Nanobody recognition of a TrmB domain from Halalkalicoccus

A tryptophan on a β-strand was the most distinctive residue of the site, sharing the sheet with a lysine and several valines, with loops and a helix alongside. The target was a Halalkalicoccus protein containing a transcription regulator TrmB N-terminal domain, and the binder was a nanobody with the recognition loops CDR1, CDR2 and CDR3. All structures and effects came from computation, and none was measured in the laboratory.

Target sequence: MNEKKEYMSNAGRKPRVTDDELIDTIRQLTDTNENIVVTTPEITDELPIAQRSVYDRLIKLNDEERVQKKKVGARAIVWWVNADE

Starting nanobody: EVQLVESGGGLVQAGGSLRLSCAASGSIGIIAIMGWYRQAPGKQRVVVASIDDEGITNYSNSVKGRFTISRDNAKNTVYLQMNSLKPEDTAVYYCWLLNTYLRQYWGQGTQVTVSS

Modelled complex:
């Protein structure tokens, strides 16, 4: 049993989560007055895909300049989107 | 205890300029990112600009070319130079920072009012 789940998709050929949905998740998590950046686990908690998949997608979106990232300290990466692309 | 103190807000005519400053004090640690956010009346707080510890900057599209963020690491201070101000820039401007332990801190805000 996976720790976090995929919402019953066994097909595997279509993404369960689009790039726009991933970006919207980041935007919603960073819309609060207290949370401007988010970590990969925090994003993963809101999505029906595995953390490795979230990370790989975030790297691709960062390469496309759609998501920003910053390495913080020795081990953490924080992600965000600009509010009005 | 950490404190962020903004200054430099005020009333200015459209086309004018203001320079905001934010000094961070207390047991703040090493700062990874500093930034400015604003909240216009009746709207959510949104990003204006950020700058990281390598000097990499990001700007919202509404302010690119008009605003410049900079930081002085020795003083733990971030600045926002605001040129060519428009009435749409009227908002409370908040300083924000993230340290290397992922703690986030906010200032109390400073009012910027741009009259036409």
């Amino acid at each position: 049993m996976n720790e976090k789940k995929e919402y019953m998709s066994n097909a595997g050929r279509k993404p369960r989560v689009t790039d726009d949905e991933l970006i919207d998740t980041i935007r919603q998590l960073t819309d609060t007055n207290e949370n401007i950046v988010v970590t990969t686990p925090e994003i993963t908690d809101e999505l029906p895909i595995a953390q490795r998949s979230v990370y790989d997608r975030l790297i691709k979106l960062n390469d496309e300049e759609r998501v920003q990232k910053k390495k913080v300290g020795a081990r953490a990466i924080v992600w965000w989107v600009n509010a009005d692309e | 205890e950490v404190q962020l103190v903004e200054s430099g807000g005020g009333l200015v005519q459209a086309g004018g300029s203001l320079r905001l400053s934010c000094a961070a004090s207390g047991s703040i640690g090493i700062i990874a990112i500093m930034g400015w956010y604003r909240q216009a009346p009746g709207k959510q707080r949104v990003v204006v600009a950020s700058i990281d510890d390598e000097g990499i900057t990001n700007y919202s599209n509404s302010v690119k070319g008009r605003f410049t963020i900079s930081r002085d690491n020795a003083k733990n201070t971030v600045y926002l130079q605001m040129n060519s101000l428009k009435p749409e820039d009227t908002a409370v401007y908040y300083c924000w920072l993230l340290n290397t332990y992922l703690r986030q801190y906010w200032g109390q805000g400073t009012q910027v009012t741009v009259s036409s």

Residues were numbered sequentially along each chain, not by an antibody convention. Every mutation was made in the nanobody, and each variant was built on the running best and compared with it.

1. With valine in place of Ala32 in CDR1, the nanobody was predicted to bind more tightly. Alanine had rested against the target's Val72; valine kept that contact and also reached Lys70. Its extra methyl groups probably covered more nonpolar surface, which a lysine offers along its stem. This variant became the running best.

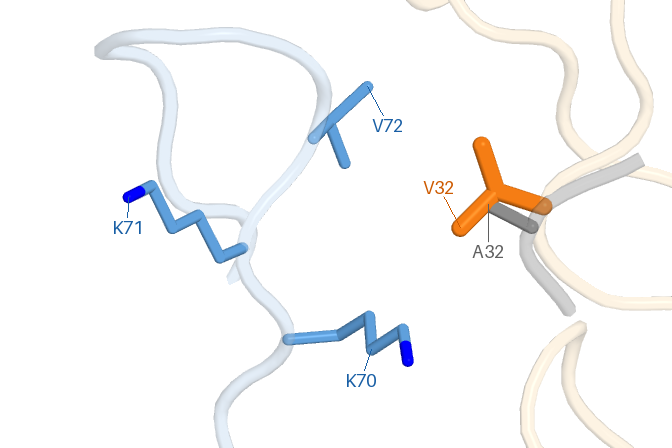
Valine in place of Ala32 near the target's Lys70, Lys71 and Val72, with the old side chain gray, the new one orange and target residues blue. These views use one predicted model apiece and draw its polar contacts as dashes; the text counts only contacts that most of the models share.

2. Leucine in place of Ile33, also in CDR1, improved the modelled interface. Isoleucine had lain against the target's Lys70, whereas leucine lay against Trp80. In the framework, Gln44 met the target's Asp31, and Arg45 gained hydrogen bonds with Thr30 and Asp31. Val32 and Glu54 lost hold of the target's Lys70, and Trp106 lost its hydrogen bond to Asn33. Moving the side-chain branch outward may have seated the whole nanobody better. Leucine was carried forward.

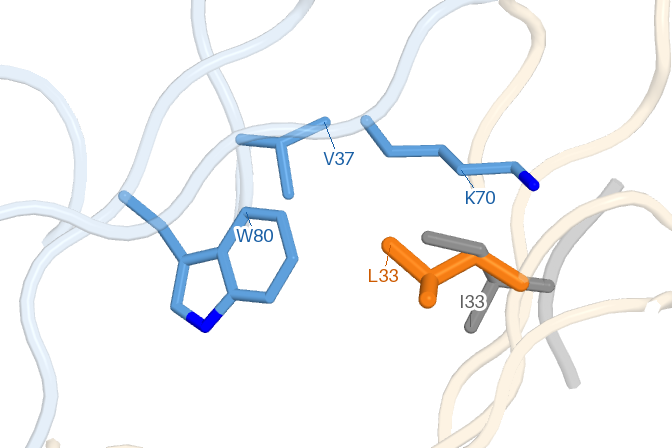
Leucine in place of Ile33, with the target's Val37, Lys70 and Trp80.

3. Tryptophan in place of Val32 made binding far less likely, by the model. Valine had fitted against the target's Val72, but the variant could not be positioned reliably. A bulky indole presumably overfilled a space suited to a small aliphatic group.

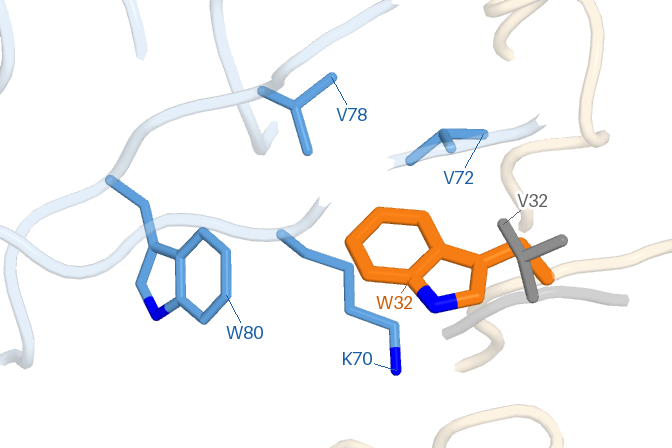
Tryptophan in place of Val32, with the target's Lys70, Val72, Val78 and Trp80.

4. With alanine in place of Ser50 and aspartate in place of Ile56, both in CDR2, computed binding went up. Serine had only grazed the target's Trp80, while alanine settled against it, and the nanobody's Arg45 gained a hydrogen bond to the backbone of Asn35. Position 56 made no lasting contact in either form. A methyl group plausibly suited the aromatic ring better than a hydroxyl, but neither mutation was tested alone. Both entered the running best.

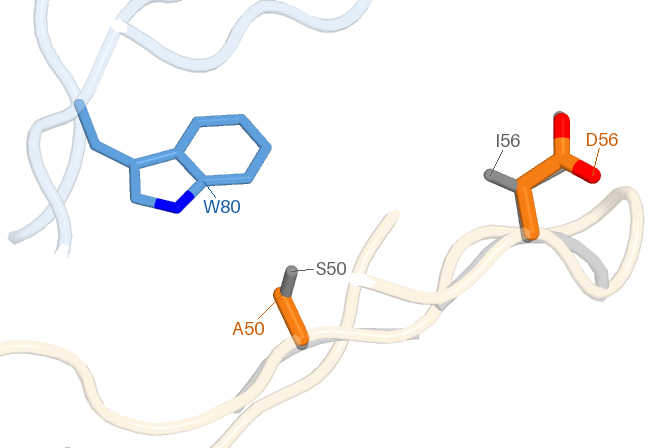
Alanine in place of Ser50 and aspartate in place of Ile56, with the target's Trp80.

5. The modelled interface deteriorated sharply with glutamine in place of Leu33 and aspartate in place of Glu54. Leucine had covered the target's Trp80, whereas Glu54 in CDR2 no longer had a regular partner. No dependable arrangement of the complex emerged. A polar amide at a nonpolar contact was the likelier cause, though the pairing left this unproven.

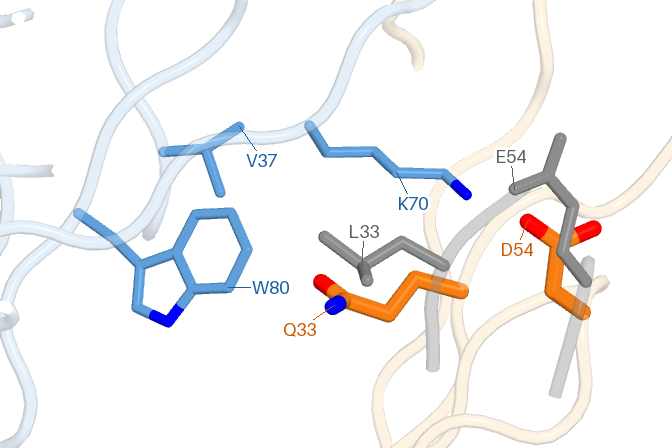
Glutamine in place of Leu33 and aspartate in place of Glu54, with the target's Val37, Lys70 and Trp80.

6. Threonine in place of Leu33 was predicted to bind much more weakly. It gave up the target's Trp80 and only brushed Lys70. The nanobody's Val32 regained Lys70, but Leu98 left the target's Val78 and Arg45 lost its bond to Asn35. Threonine seemed too short and polar to fill the space left by leucine.

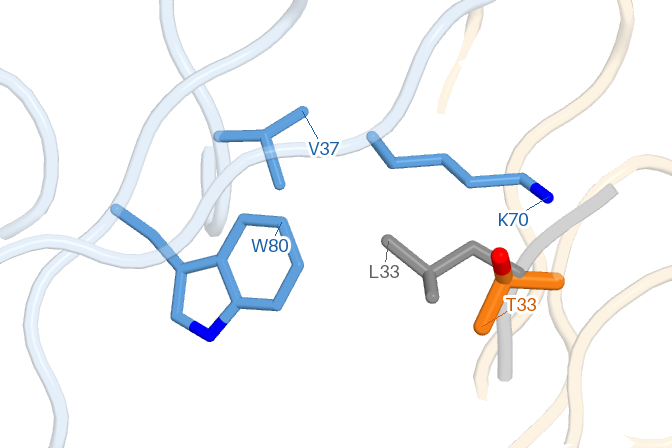
Threonine in place of Leu33, with the target's Val37, Lys70 and Trp80.

7. Computed binding went down with isoleucine in place of Leu33, a return to the starting residue. Isoleucine touched both Lys70 and Trp80 of the target, so lost contact did not explain the result. Branching next to the backbone, a feature shared with threonine, may have given a poorer fit.

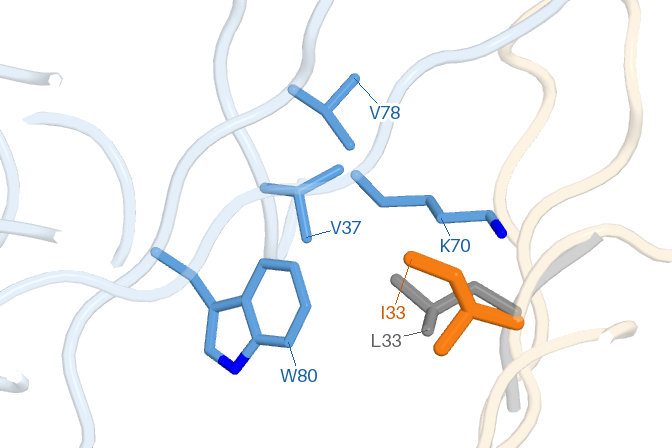
Isoleucine in place of Leu33, with the target's Val37, Lys70, Val78 and Trp80.

8. Lysine in place of Arg103 in CDR3 left predicted binding about the same. Neither side chain engaged the target consistently, and the positive charge was conserved. The running best kept arginine.

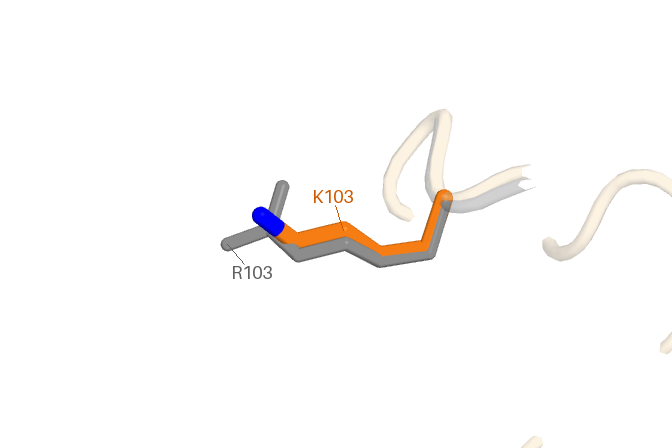
Lysine in place of Arg103, with no target residue near enough to draw.

9. With asparagine in place of Ile30 in CDR1, the modelled interface was essentially unchanged. Neither residue had a stable target partner, which probably explained why polarity mattered so little here. The mutation was not kept.

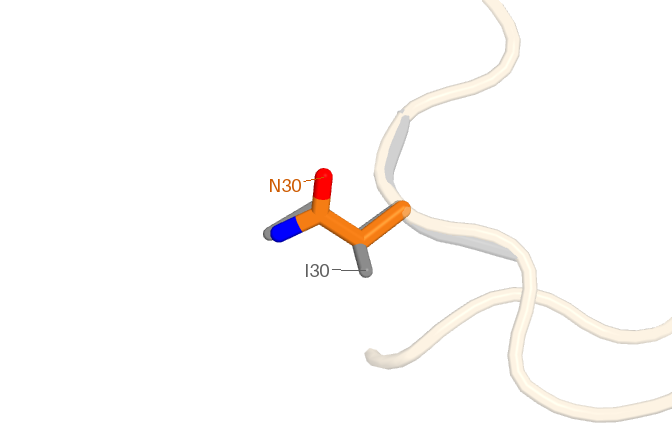
Asparagine in place of Ile30, with no target residue within drawing range.

10. Alanine in place of Tyr59 in CDR2 made binding neither more nor less likely, by the model. Tyrosine had formed a hydrogen bond to the target's Asn82 through its backbone, and alanine made only a faint contact there. Both that bond and the ring appeared dispensable, though tyrosine stayed.

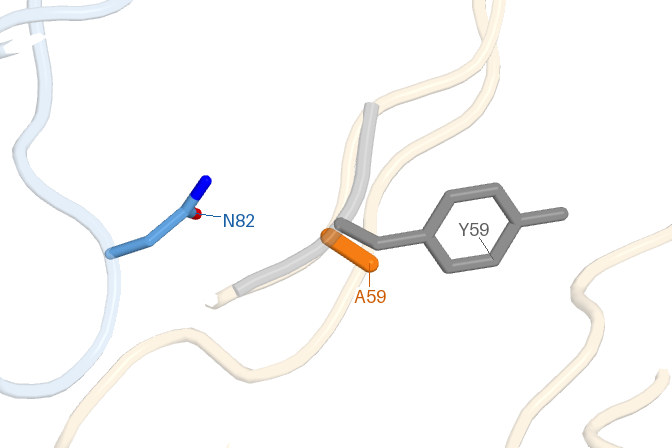
Alanine in place of Tyr59, with the target's Asn82.

11. Computed binding fell steeply with isoleucine in place of Asp52 in CDR2. Aspartate had lain against the target's Lys70 and formed a salt bridge with it; the variant found no convincing orientation on the target. A hydrocarbon could not balance the lysine's charge, and its different shape may have added to the cost.

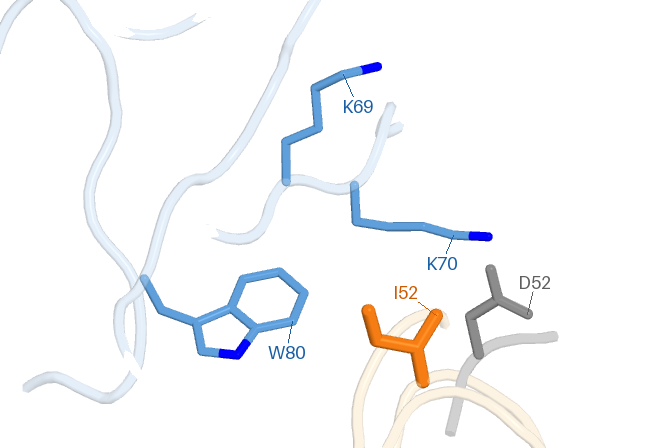
Isoleucine in place of Asp52, with the target's Lys69, Lys70 and Trp80.

12. Glutamate in place of Thr100 in CDR3 had no clear effect on predicted binding. Both residues merely skimmed the target's Val72, so the new charge probably remained in solvent at the rim. Threonine was retained.

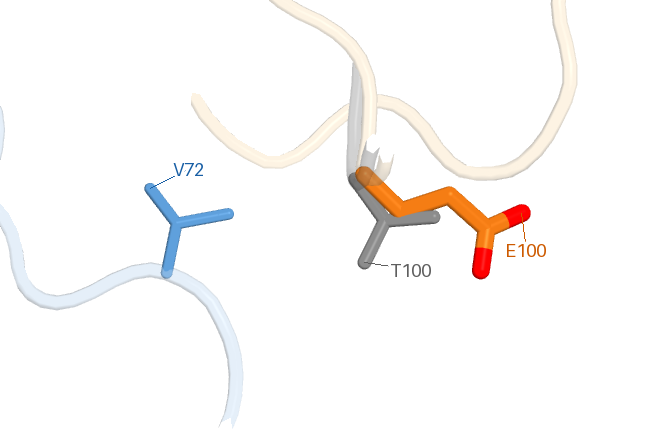
Glutamate in place of Thr100, with the target's Val72.

13. A variant with valine in place of Ile31 in CDR1 and proline in place of Gln104 in CDR3 was predicted to bind more weakly. Position 31 had no persistent contact before or after. Glutamine had nestled against a target loop, hydrogen bonding to Asn35 and the backbone of Ile36 and Val37. Proline, which cannot donate a hydrogen bond, only grazed Glu34. This loss was a plausible cause, but the mutations were not separated.

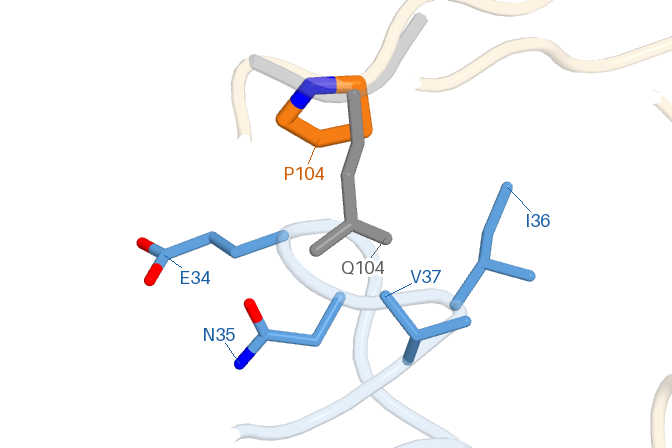
Proline in place of Gln104, with the target's Glu34, Asn35, Ile36 and Val37.

14. With proline in place of Leu33, the nanobody was much less likely to bind, by the model. Leucine had lain on the target's Trp80, but no credible complex was obtained with proline. Its short ring probably lacked the reach and may also have distorted the CDR1 backbone.

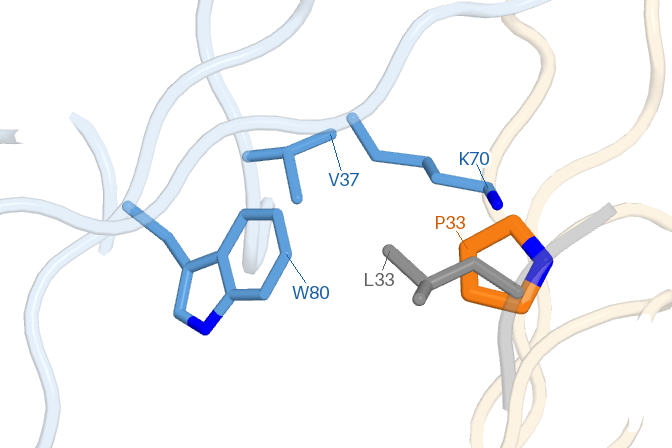
Proline in place of Leu33, with the target's Val37, Lys70 and Trp80.

15. Lysine in place of Arg103, together with proline in place of Gln104, left computed binding roughly level. Position 103 remained unengaged, and proline again forfeited glutamine's hydrogen bonds. The nanobody's Leu33 moved from Trp80 to Lys70 and Val72, and its Asn58 bonded to the backbone of Lys69. Its Val47 lost a backbone bond to Ala83, and its Asp53 a salt bridge to Lys70. The new contacts may have offset the losses; in any case, Gln104 did not appear essential. Neither mutation was adopted.

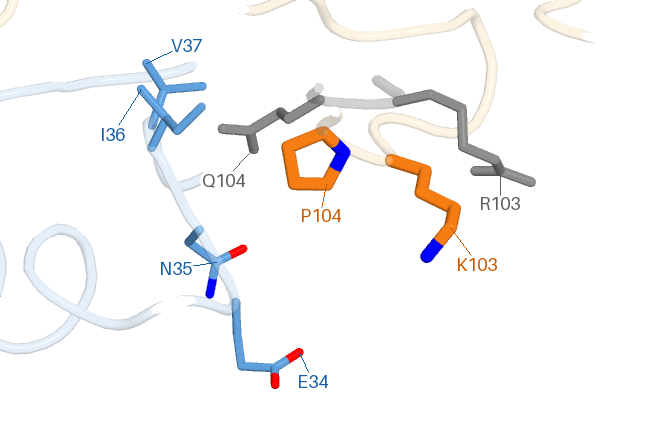
Proline in place of Gln104 and lysine in place of Arg103, with the target's Glu34, Asn35, Ile36 and Val37.

16. Arginine in place of Asn58 in CDR2 caused the modelled interface to deteriorate markedly. Asparagine had touched the target's Gln68 and hydrogen bonded to Asn82. Arginine lost Asn82, bonding to Gln68 and leaning on Trp80 instead. Farther away, the nanobody's Gln104 gained contact with Ile36, but Arg45 lost its bonds to the backbone of Thr30 and Asn35. The long cationic side chain may have disturbed the seating of the framework, or been unwelcome near the target's lysines.

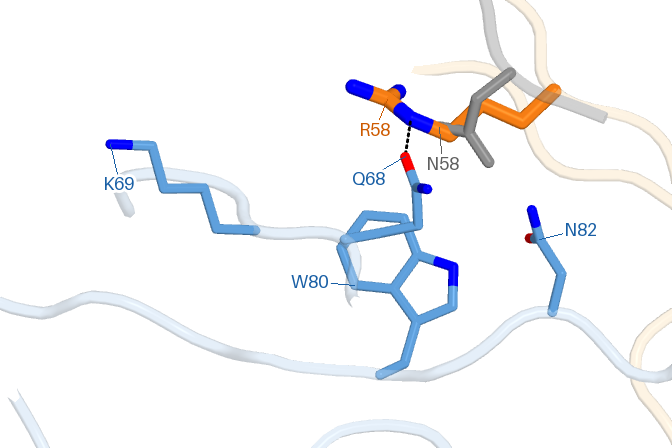
Arginine in place of Asn58, with the target's Gln68, Lys69, Trp80 and Asn82.

17. Methionine in place of Ala50 lowered computed binding. It still met the target's Trp80, but the nanobody shifted: Leu33 left Trp80 for Lys70 and Val72, Gln44 traded Asp31 for Ala83, and Val46 lost Ala83. The longer side chain apparently made room for itself at the expense of other contacts.

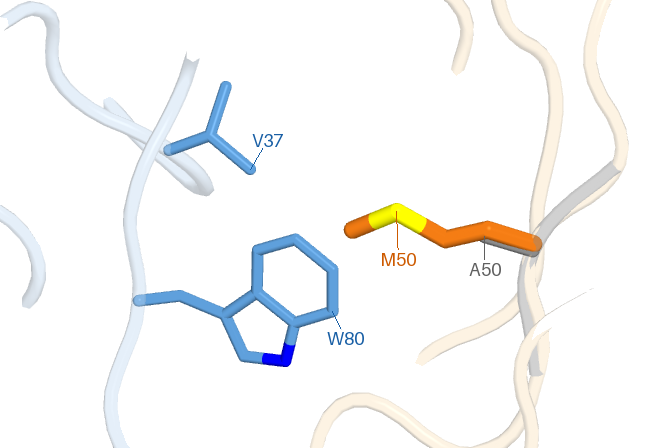
Methionine in place of Ala50, with the old binder laid onto the new pose and the target's Val37 and Trp80 drawn.

18. With threonine in place of Tyr59, predicted binding hardly moved. As with alanine, the hydrogen bond from the nanobody's backbone to the target's Asn82 faded to a slight touch, again suggesting a tolerant position. The running best was unchanged.

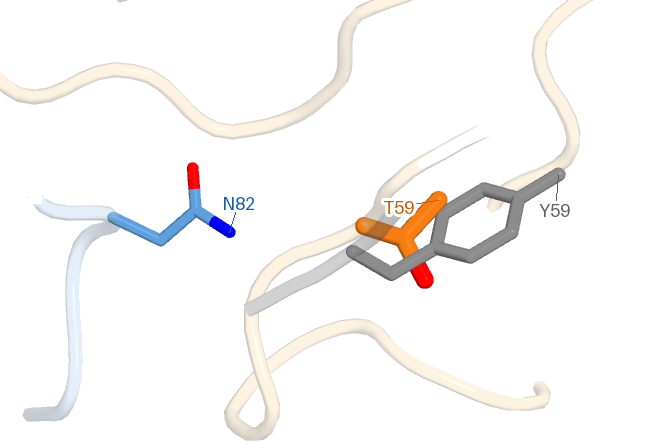
Threonine in place of Tyr59, with the target's Asn82.

The best design overall was variant 4, carrying Val32, Leu33, Ala50 and Asp56. It was predicted to bind far more tightly than the starting nanobody, although confidence in its modelled interface was only moderate.

Final nanobody: EVQLVESGGGLVQAGGSLRLSCAASGSIGIIVLMGWYRQAPGKQRVVVAAIDDEGDTNYSNSVKGRFTISRDNAKNTVYLQMNSLKPEDTAVYYCWLLNTYLRQYWGQGTQVTVSS

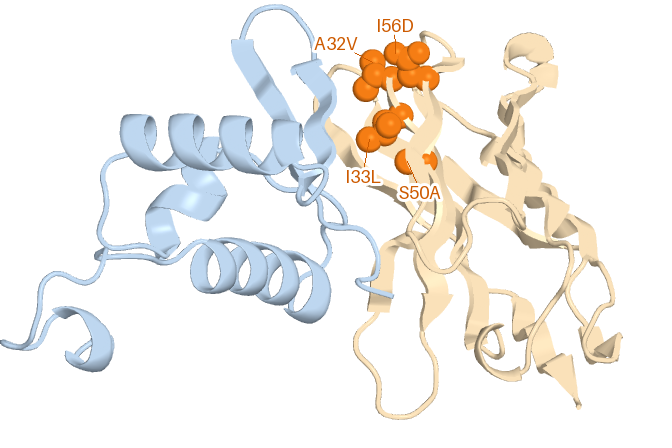
The whole final complex, with the target pale blue, the binder pale orange and side chains that differ from the start as orange spheres.

The predictions favored closely sized nonpolar side chains on the target's sheet: valine at nanobody position 32 against Val72, and leucine at 33 and probably alanine at 50 against Trp80. They also favored aspartate at 52 for the target's Lys70, accompanied by Asp53, and a compact amide at 58 for Asn82. The nanobody's Arg45 and Gln104 supplied hydrogen bonds to the target backbone, and its Trp96, Leu98 and Leu102 covered Ile36, Val37, Val78 and Val72, though none of these was varied alone. Positions 30, 59, 100 and 103 tolerated the changes tried. The predictions argued against bulk at 32 or 50, short, polar or β-branched residues at 33, a hydrophobic replacement at 52, and arginine at 58.